# Fitting a helical minibinder to a DUF3014 domain

A largely helical protein surface poses a problem of both shape and solvation. Its partner must cover exposed hydrocarbon closely while leaving nearby charged and polar groups access to water or to complementary side chains. Here the target is a DUF3014 domain-containing protein from Idiomarinaceae, and the binder is a 90-residue miniprotein. All structures and binding changes are computed predictions, with none measured in the laboratory.

Target sequence: MQSENMLRKFVVFVDNMARGEVVREAAVINGPQSRFIVQQIDGQIYVDERSYSRYNDIVSWFYEMDTDILVSQYERFQPLFEEAFGEIKEPGMNFEERVLDAIAILLDTPEPRGLLALSDEEVMYTYADPELENLPAAQKQMLRIGPDNRALVKSKLREIRQRLQQ

Starting binder: DEEELEEEFGRVFFGLIHYAFILLFSGGSGSASLIKNLLSFVREFKKLSKKIEKKKKKKDFSKSFSAFLEYFEEFFEELDRVLEKLEEKE

In silico complex, binder last:
Amino acid sequence: MQSENMLRKFVVFVDNMARGEVVREAAVINGPQSRFIVQQIDGQIYVDERSYSRYNDIVSWFYEMDTDILVSQYERFQPLFEEAFGEIKEPGMNFEERVLDAIAILLDTPEPRGLLALSDEEVMYTYADPELENLPAAQKQMLRIGPDNRALVKSKLREIRQRLQQ
Amino acid sequence: DEEELEEEFGRVFFGLIHYAFILLFSGGSGSASLIKNLLSFVREFKKLSKKIEKKKKKKDFSKSFSAFLEYFEEFFEELDRVLEKLEEKE
């Protein structure tokens, strides 16, 4: 029973990610307790790169995952994913397409140059550039892990996509 | 039966992947509740892995699934370490 709930949670997470959304559980964690480390240069607040290093271990873990093994297990259990997805989506919708859509959105995350400016006008820090702040939540999180970690995540996602499409 | 155990393994495995992605997309600073849930899932996966290993005494348990279990157990140990480090920083 717990394992069916876990499979359903994965399917829901992927479906939300395919729309650029992050499920409520992750959004709660991103609340006021999810803080940037900041630096100030000439009166402007910027993200300090120390904000990124907290992600190093989880990103490294994801990057080091064997893509062939991951995809082979995904394909092996694909009927379970399609069954769970059919319970929450309209008939005929393909879960693998949602996986590919989710990967595409994450890969489409912009690569801004230089330090990321922040605004403190709200309760939490927001990106000062409205083009960044208005990105889907999934892409804003890809910015939040920092450029080096983002590159590793994108590299692994490209490997997964390539293997899925074989 | 073995097929049912393998399906349960897949469900738990991708549940753990889901929570690892939540950590990745939550800012890495999980609440104590999320970290405890992830540790609970890791423990359930290790228990399931042991059940499969106990039944794995015939050649009909595929060689690729066996390699997957060995490889992924190492990943669970690393994930457990990562989660514990995140909990310490809380």

The binder meets the target mainly through its first and third helices. Each step edits the running best, initially the starting design, and is compared with it.

## Step 1: E8M

The E8M change is predicted to hurt binding. Binder E8, in helix 1, hydrogen bonds to target S3, and methionine is a poor substitute for a carboxylate acceptor. Losing that bond may matter, but the variant cannot be placed reliably on the target. The edit is dropped.

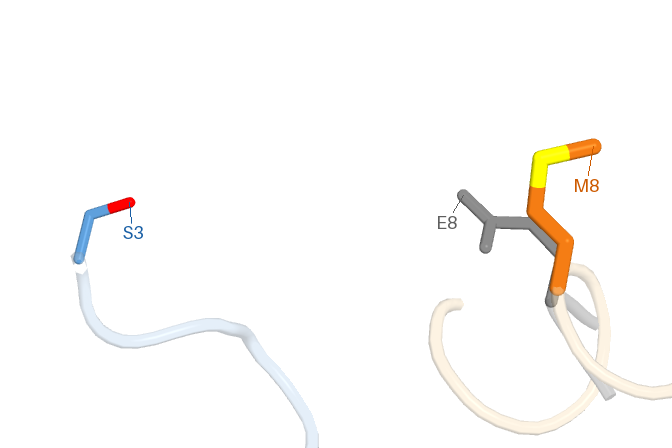
Binder edit E8M beside target S3, with the old side chain gray, the new one orange and the target's residues blue. Here and below, any dashes link polar atoms that lie close in one sampled model; the description keeps to bonds found in a majority of the models.

## Step 2: E6A

With E6A, the modelled binder appears to bind about as tightly. Binder E6, in helix 1, forms a salt bridge with target R76, whereas alanine only grazes R76 and F77. The bridge seems dispensable, perhaps because water competes for both charges. The running best is unchanged.

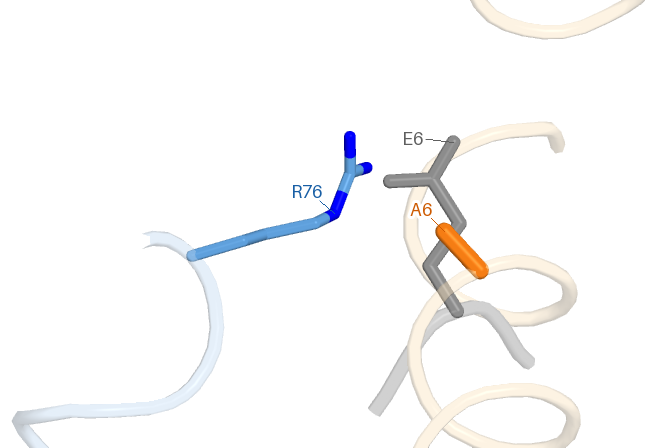
Binder edit E6A beside target R76.

## Step 3: F25L/K85E

If F25L/K85E is made, predicted binding is comparable. Near the end of helix 1, binder F25 lies against target M17, L106, Q141 and M142, while the smaller leucine meets F13 and Q141. In helix 3, reversing the charge of binder K85 removes its salt bridge to target D57. New packing by binder L16 and L24 may compensate. Neither edit is kept.

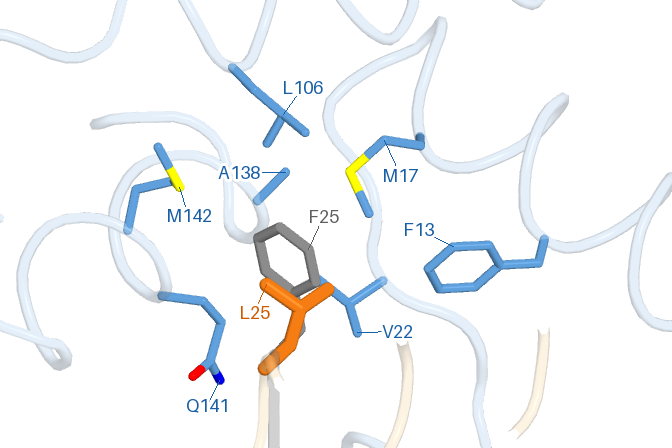
Binder edit F25L among target F13, M17, L106, Q141 and M142.

## Step 4: S62A/L79E

The S62A/L79E change is expected to hurt binding. Binder S62, in a loop, only brushes target R76, while L79 in helix 3 rests on target W61. A charge against that indole is a plausible liability, but the edits are not separated and the variant's position is uncertain. Both are discarded.

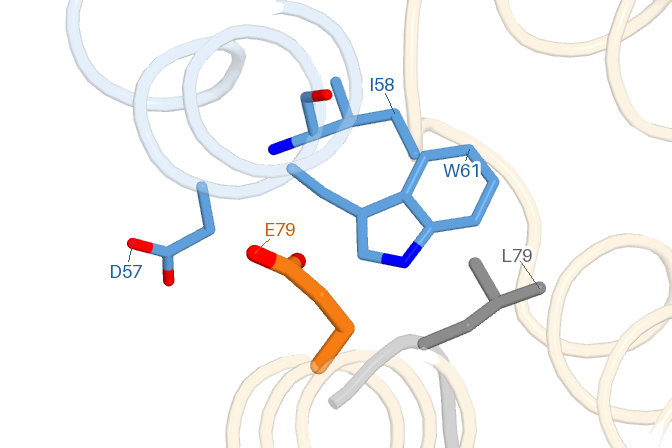
Binder edit L79E near target D57, I58 and W61, with the variant laid onto the earlier design's pose.

## Step 5: R11F/G27I

With R11F/G27I, the binder is predicted to bind less tightly. Binder R11, in helix 1, lies along target S3, E4, L7 and L80, and the backbone of loop residue G27 hydrogen bonds to target R54 and Y55. A ring may suit that partly polar patch poorly, or isoleucine may strain the loop. No dependable pose emerges to distinguish these ideas, and both edits are dropped.

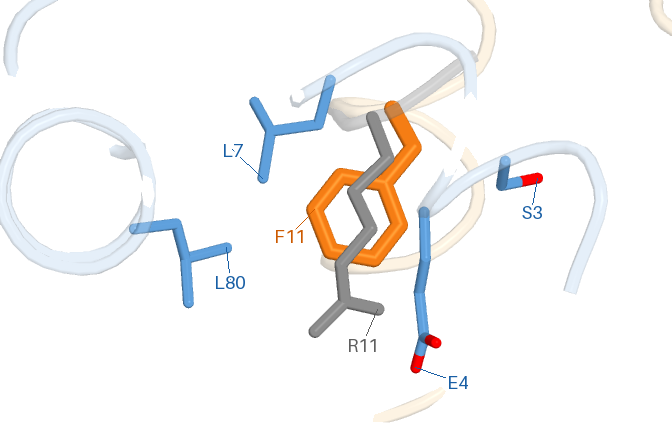
Binder edit R11F near target S3, E4, L7 and L80.

## Step 6: E6D/S26V

If E6D/S26V is made, predicted binding is poorer. Aspartate shortens the binder's reach toward target R76, and valine puts a branched side chain at the end of helix 1, where binder S26 touches target A26 and I29. Since alanine is tolerated at position 6, suspicion falls on valine, though the unreliable pose leaves this open. The pair is set aside.

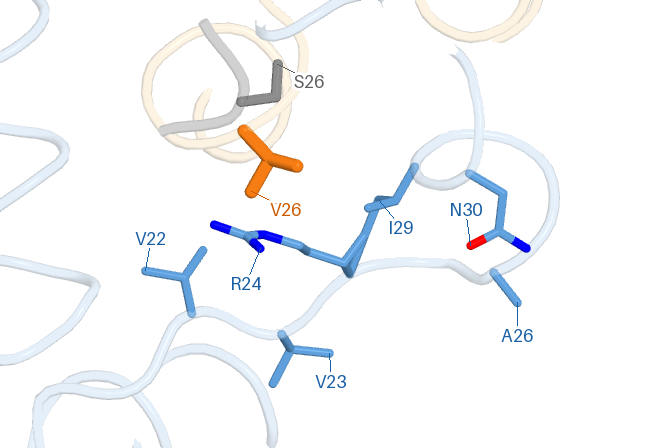
Binder edit S26V near target R24, A26, I29 and N30.

## Step 7: L24I/F25W

The L24I/F25W change is predicted to help binding. Binder L24 touches target I58 and V59 and makes a backbone hydrogen bond to Q141; isoleucine retains only the I58 contact. Tryptophan at binder position 25 keeps target L106, Q141 and M142 as partners, but loses M17 and a backbone bond to N30. The contacts alone do not explain the gain, although the broader indole may cover this mostly nonpolar patch better. This becomes the running best.

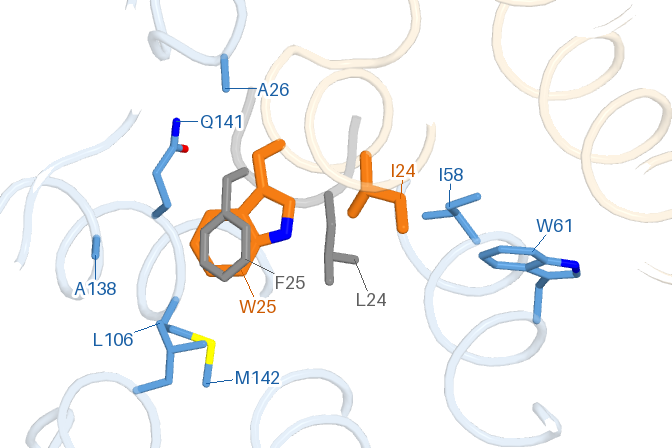
Binder edits F25W and L24I near target I58, L106, Q141 and M142.

## Step 8: E7L/I22L

With E7L/I22L, the modelled binder appears to bind less tightly. In helix 1, binder position 7 trades target L80 for F77, and position 22 keeps target F13 but loses E25. Added hydrocarbon at one position and altered branching at the other may fit less well, but their effects cannot be separated. Neither is kept.

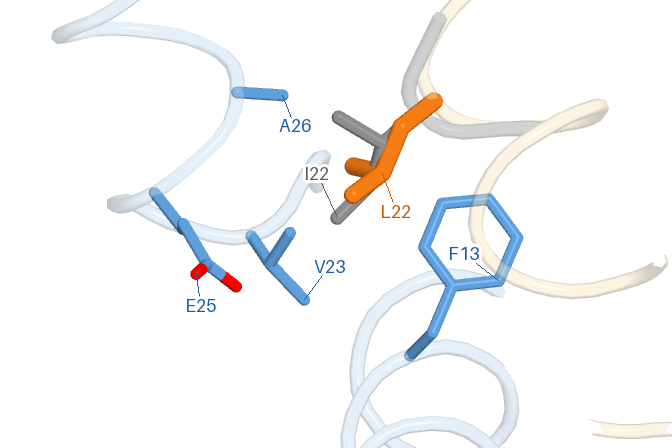
Binder edit I22L near target F13, V23, E25 and A26.

## Step 9: W25F

If W25F is made, computed binding is poorer. This reversion removes the binder's indole from target L106, Q141 and M142, and the pose becomes uncertain. Because binder I24 remains, the comparison isolates tryptophan as better than phenylalanine in this background. W25 stays.

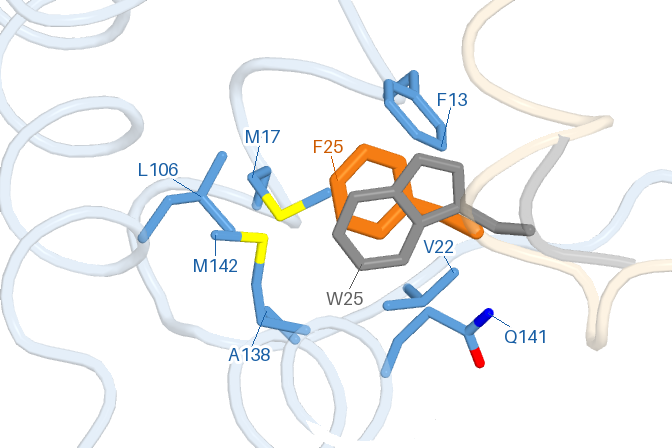
Binder edit W25F among target M17, L106, Q141 and M142.

## Step 10: F68E/F72I

The F68E/F72I change is predicted to help binding greatly. In helix 3, binder F68 lies against target I69 and Q73, while F72 has no consistent partner. Afterward, binder I72 takes over that packing, and E68 hydrogen bonds to target S72 and Q73 and forms a salt bridge with R76.

The likely advantage is a division of labor, with hydrocarbon covering hydrocarbon and a carboxylate serving the polar rim. Helix 1 also gains contacts, including binder F9 with target F77. Neither edit can be credited alone, and both enter the running best.

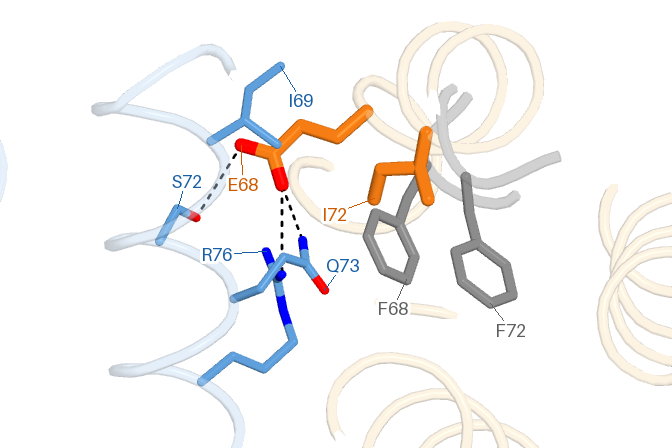
Binder edits F68E and F72I beside target I69, S72, Q73 and R76.

## Step 11: E8D/S26N

With E8D/S26N, the binder is expected to bind far less tightly. Binder E8 hydrogen bonds to target S3, and S26 now makes a backbone bond to target R24. Aspartate has less reach and asparagine more bulk, so either could disturb these contacts, but no trustworthy pose shows which. Both are dropped.

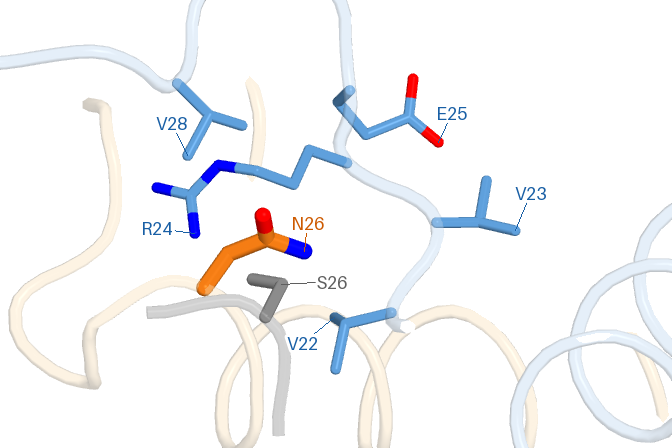
Binder edit S26N near target V23, R24, E25 and V28.

## Step 12: F14M

If F14M is made, predicted binding is much poorer. Binder F14, midway along helix 1, nestles among target F10, L70, Q73, Y74 and F81. Methionine retains only Y74 and F81, and other contacts lapse, including the bridge from binder E68 to target R76. A flexible chain apparently cannot replace a flat ring in this aromatic pocket. F14 stays.

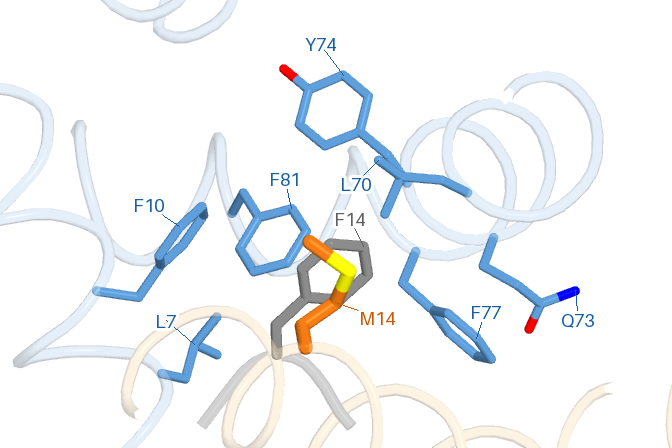
Binder edit F14M among target F10, L70, Q73, Y74 and F81.

## Step 13: R11G/F14M

The R11G/F14M change is predicted to hurt binding severely. Binder M14 now meets target L7, F10 and F81, again missing L70 and Q73. Glycine at position 11 scarcely reaches the target, and binder E8 loses its bond to target S3. F14M alone is already very costly, so glycine's share is unclear. The pair is discarded.

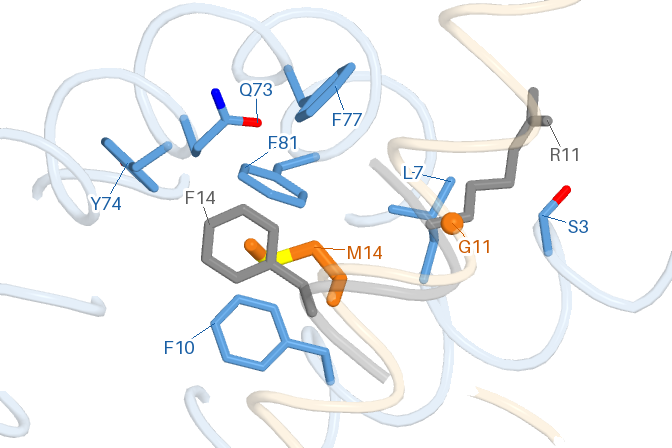
Binder edits F14M and R11G near target S3, L7, F10, Y74 and F81.

## Step 14: R11A/F65I

With R11A/F65I, the modelled binder appears to bind less tightly. Binder A11 still touches target S3 and L7 but loses E4, and the bond from binder E8 to S3 again disappears. In helix 3, binder F65 lies against target R76, while isoleucine finds no lasting contact. Either smaller side chain could account for the decline, and neither is kept.

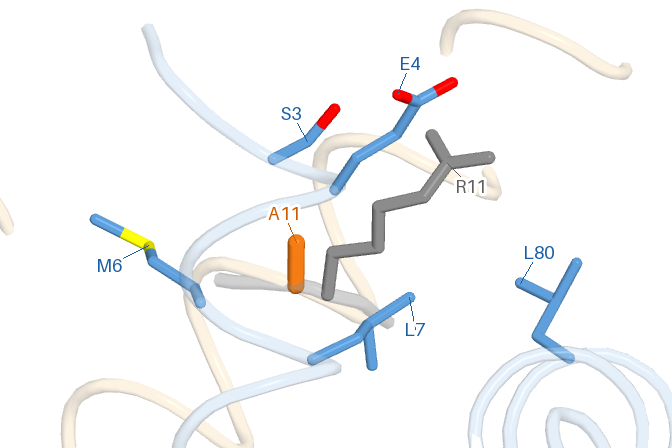
Binder edit R11A near target S3, E4 and L7.

## Step 15: F9Y/L79V

If F9Y/L79V is made, predicted binding is far poorer. Tyrosine adds a hydroxyl where binder F9 meets target F77, and valine shortens the binder side chain resting on target W61. A buried hydroxyl or a packing gap could be responsible, but the pose is too uncertain to tell. Both edits are dropped.

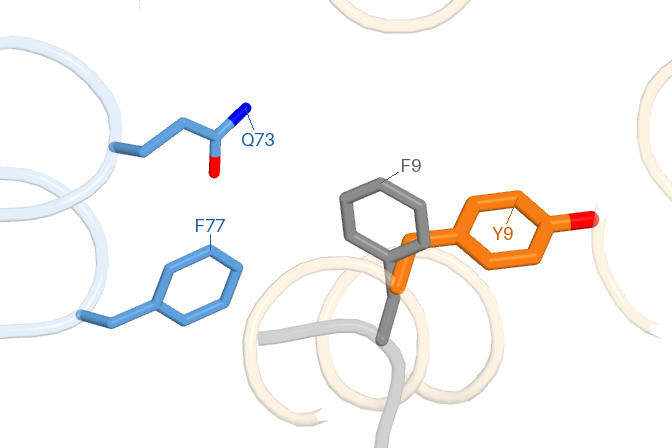
Binder edit F9Y near target Q73 and F77.

## Step 16: H18F

The H18F change is predicted to help binding. In helix 1, binder H18 and its replacement both contact target K9, F10 and F13. Phenylalanine probably suits these rings and the lysine's hydrocarbon stem better, since it buries no polar nitrogens. The gain comes despite some lost contacts, including the bridge from binder E68 to target R76. The edit is kept.

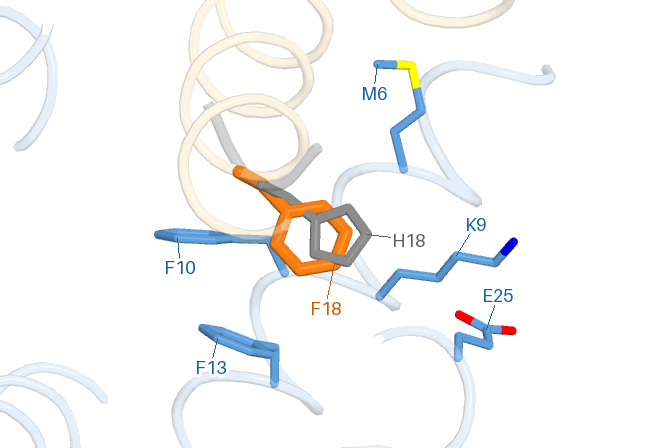
Binder edit H18F beside target K9, F10 and F13.

## The resulting design

The best design overall carries H18F/L24I/F25W/F68E/F72I. It has a confidently modelled interface and is predicted to bind far better than the starting design.

Final binder: DEEELEEEFGRVFFGLIFYAFILIWSGGSGSASLIKNLLSFVREFKKLSKKIEKKKKKKDFSKSFSAELEYIEEFFEELDRVLEKLEEKE

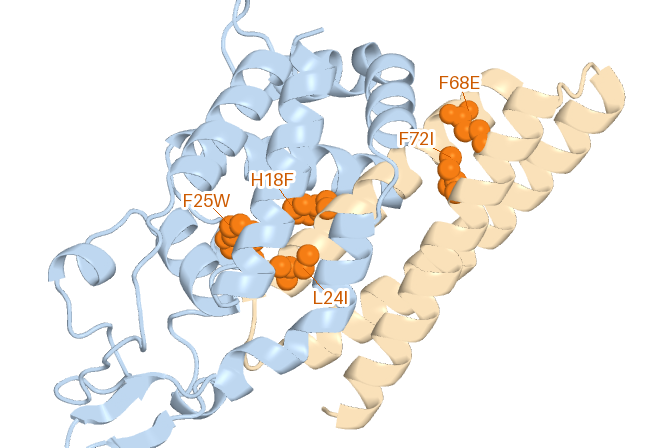
The final complex, with the target pale blue, the binder pale orange and the side chains that differ from the start as orange spheres.

## What this target asks of a binder

The predictions favor an aromatic face on binder helix 1: F14 in the pocket around target Y74 and F81, F18 against target F10 and F13, and W25 against target L106, Q141 and M142. Single edits support each choice. On helix 3, they favor E68 and I72 together, pairing a hydrogen bond to target Q73 with aliphatic packing on I69. Binder F75 and L79 cover target W61, although neither is tested alone.

The salt bridges from binder positions 6, 68 and 85 seem less important, since each can be lost without a net predicted penalty. The predictions argue against methionine at binder positions 8 and 14. More tentatively, because the evidence comes from paired edits, they discourage replacing R11, enlarging S26, and charging or shortening L79.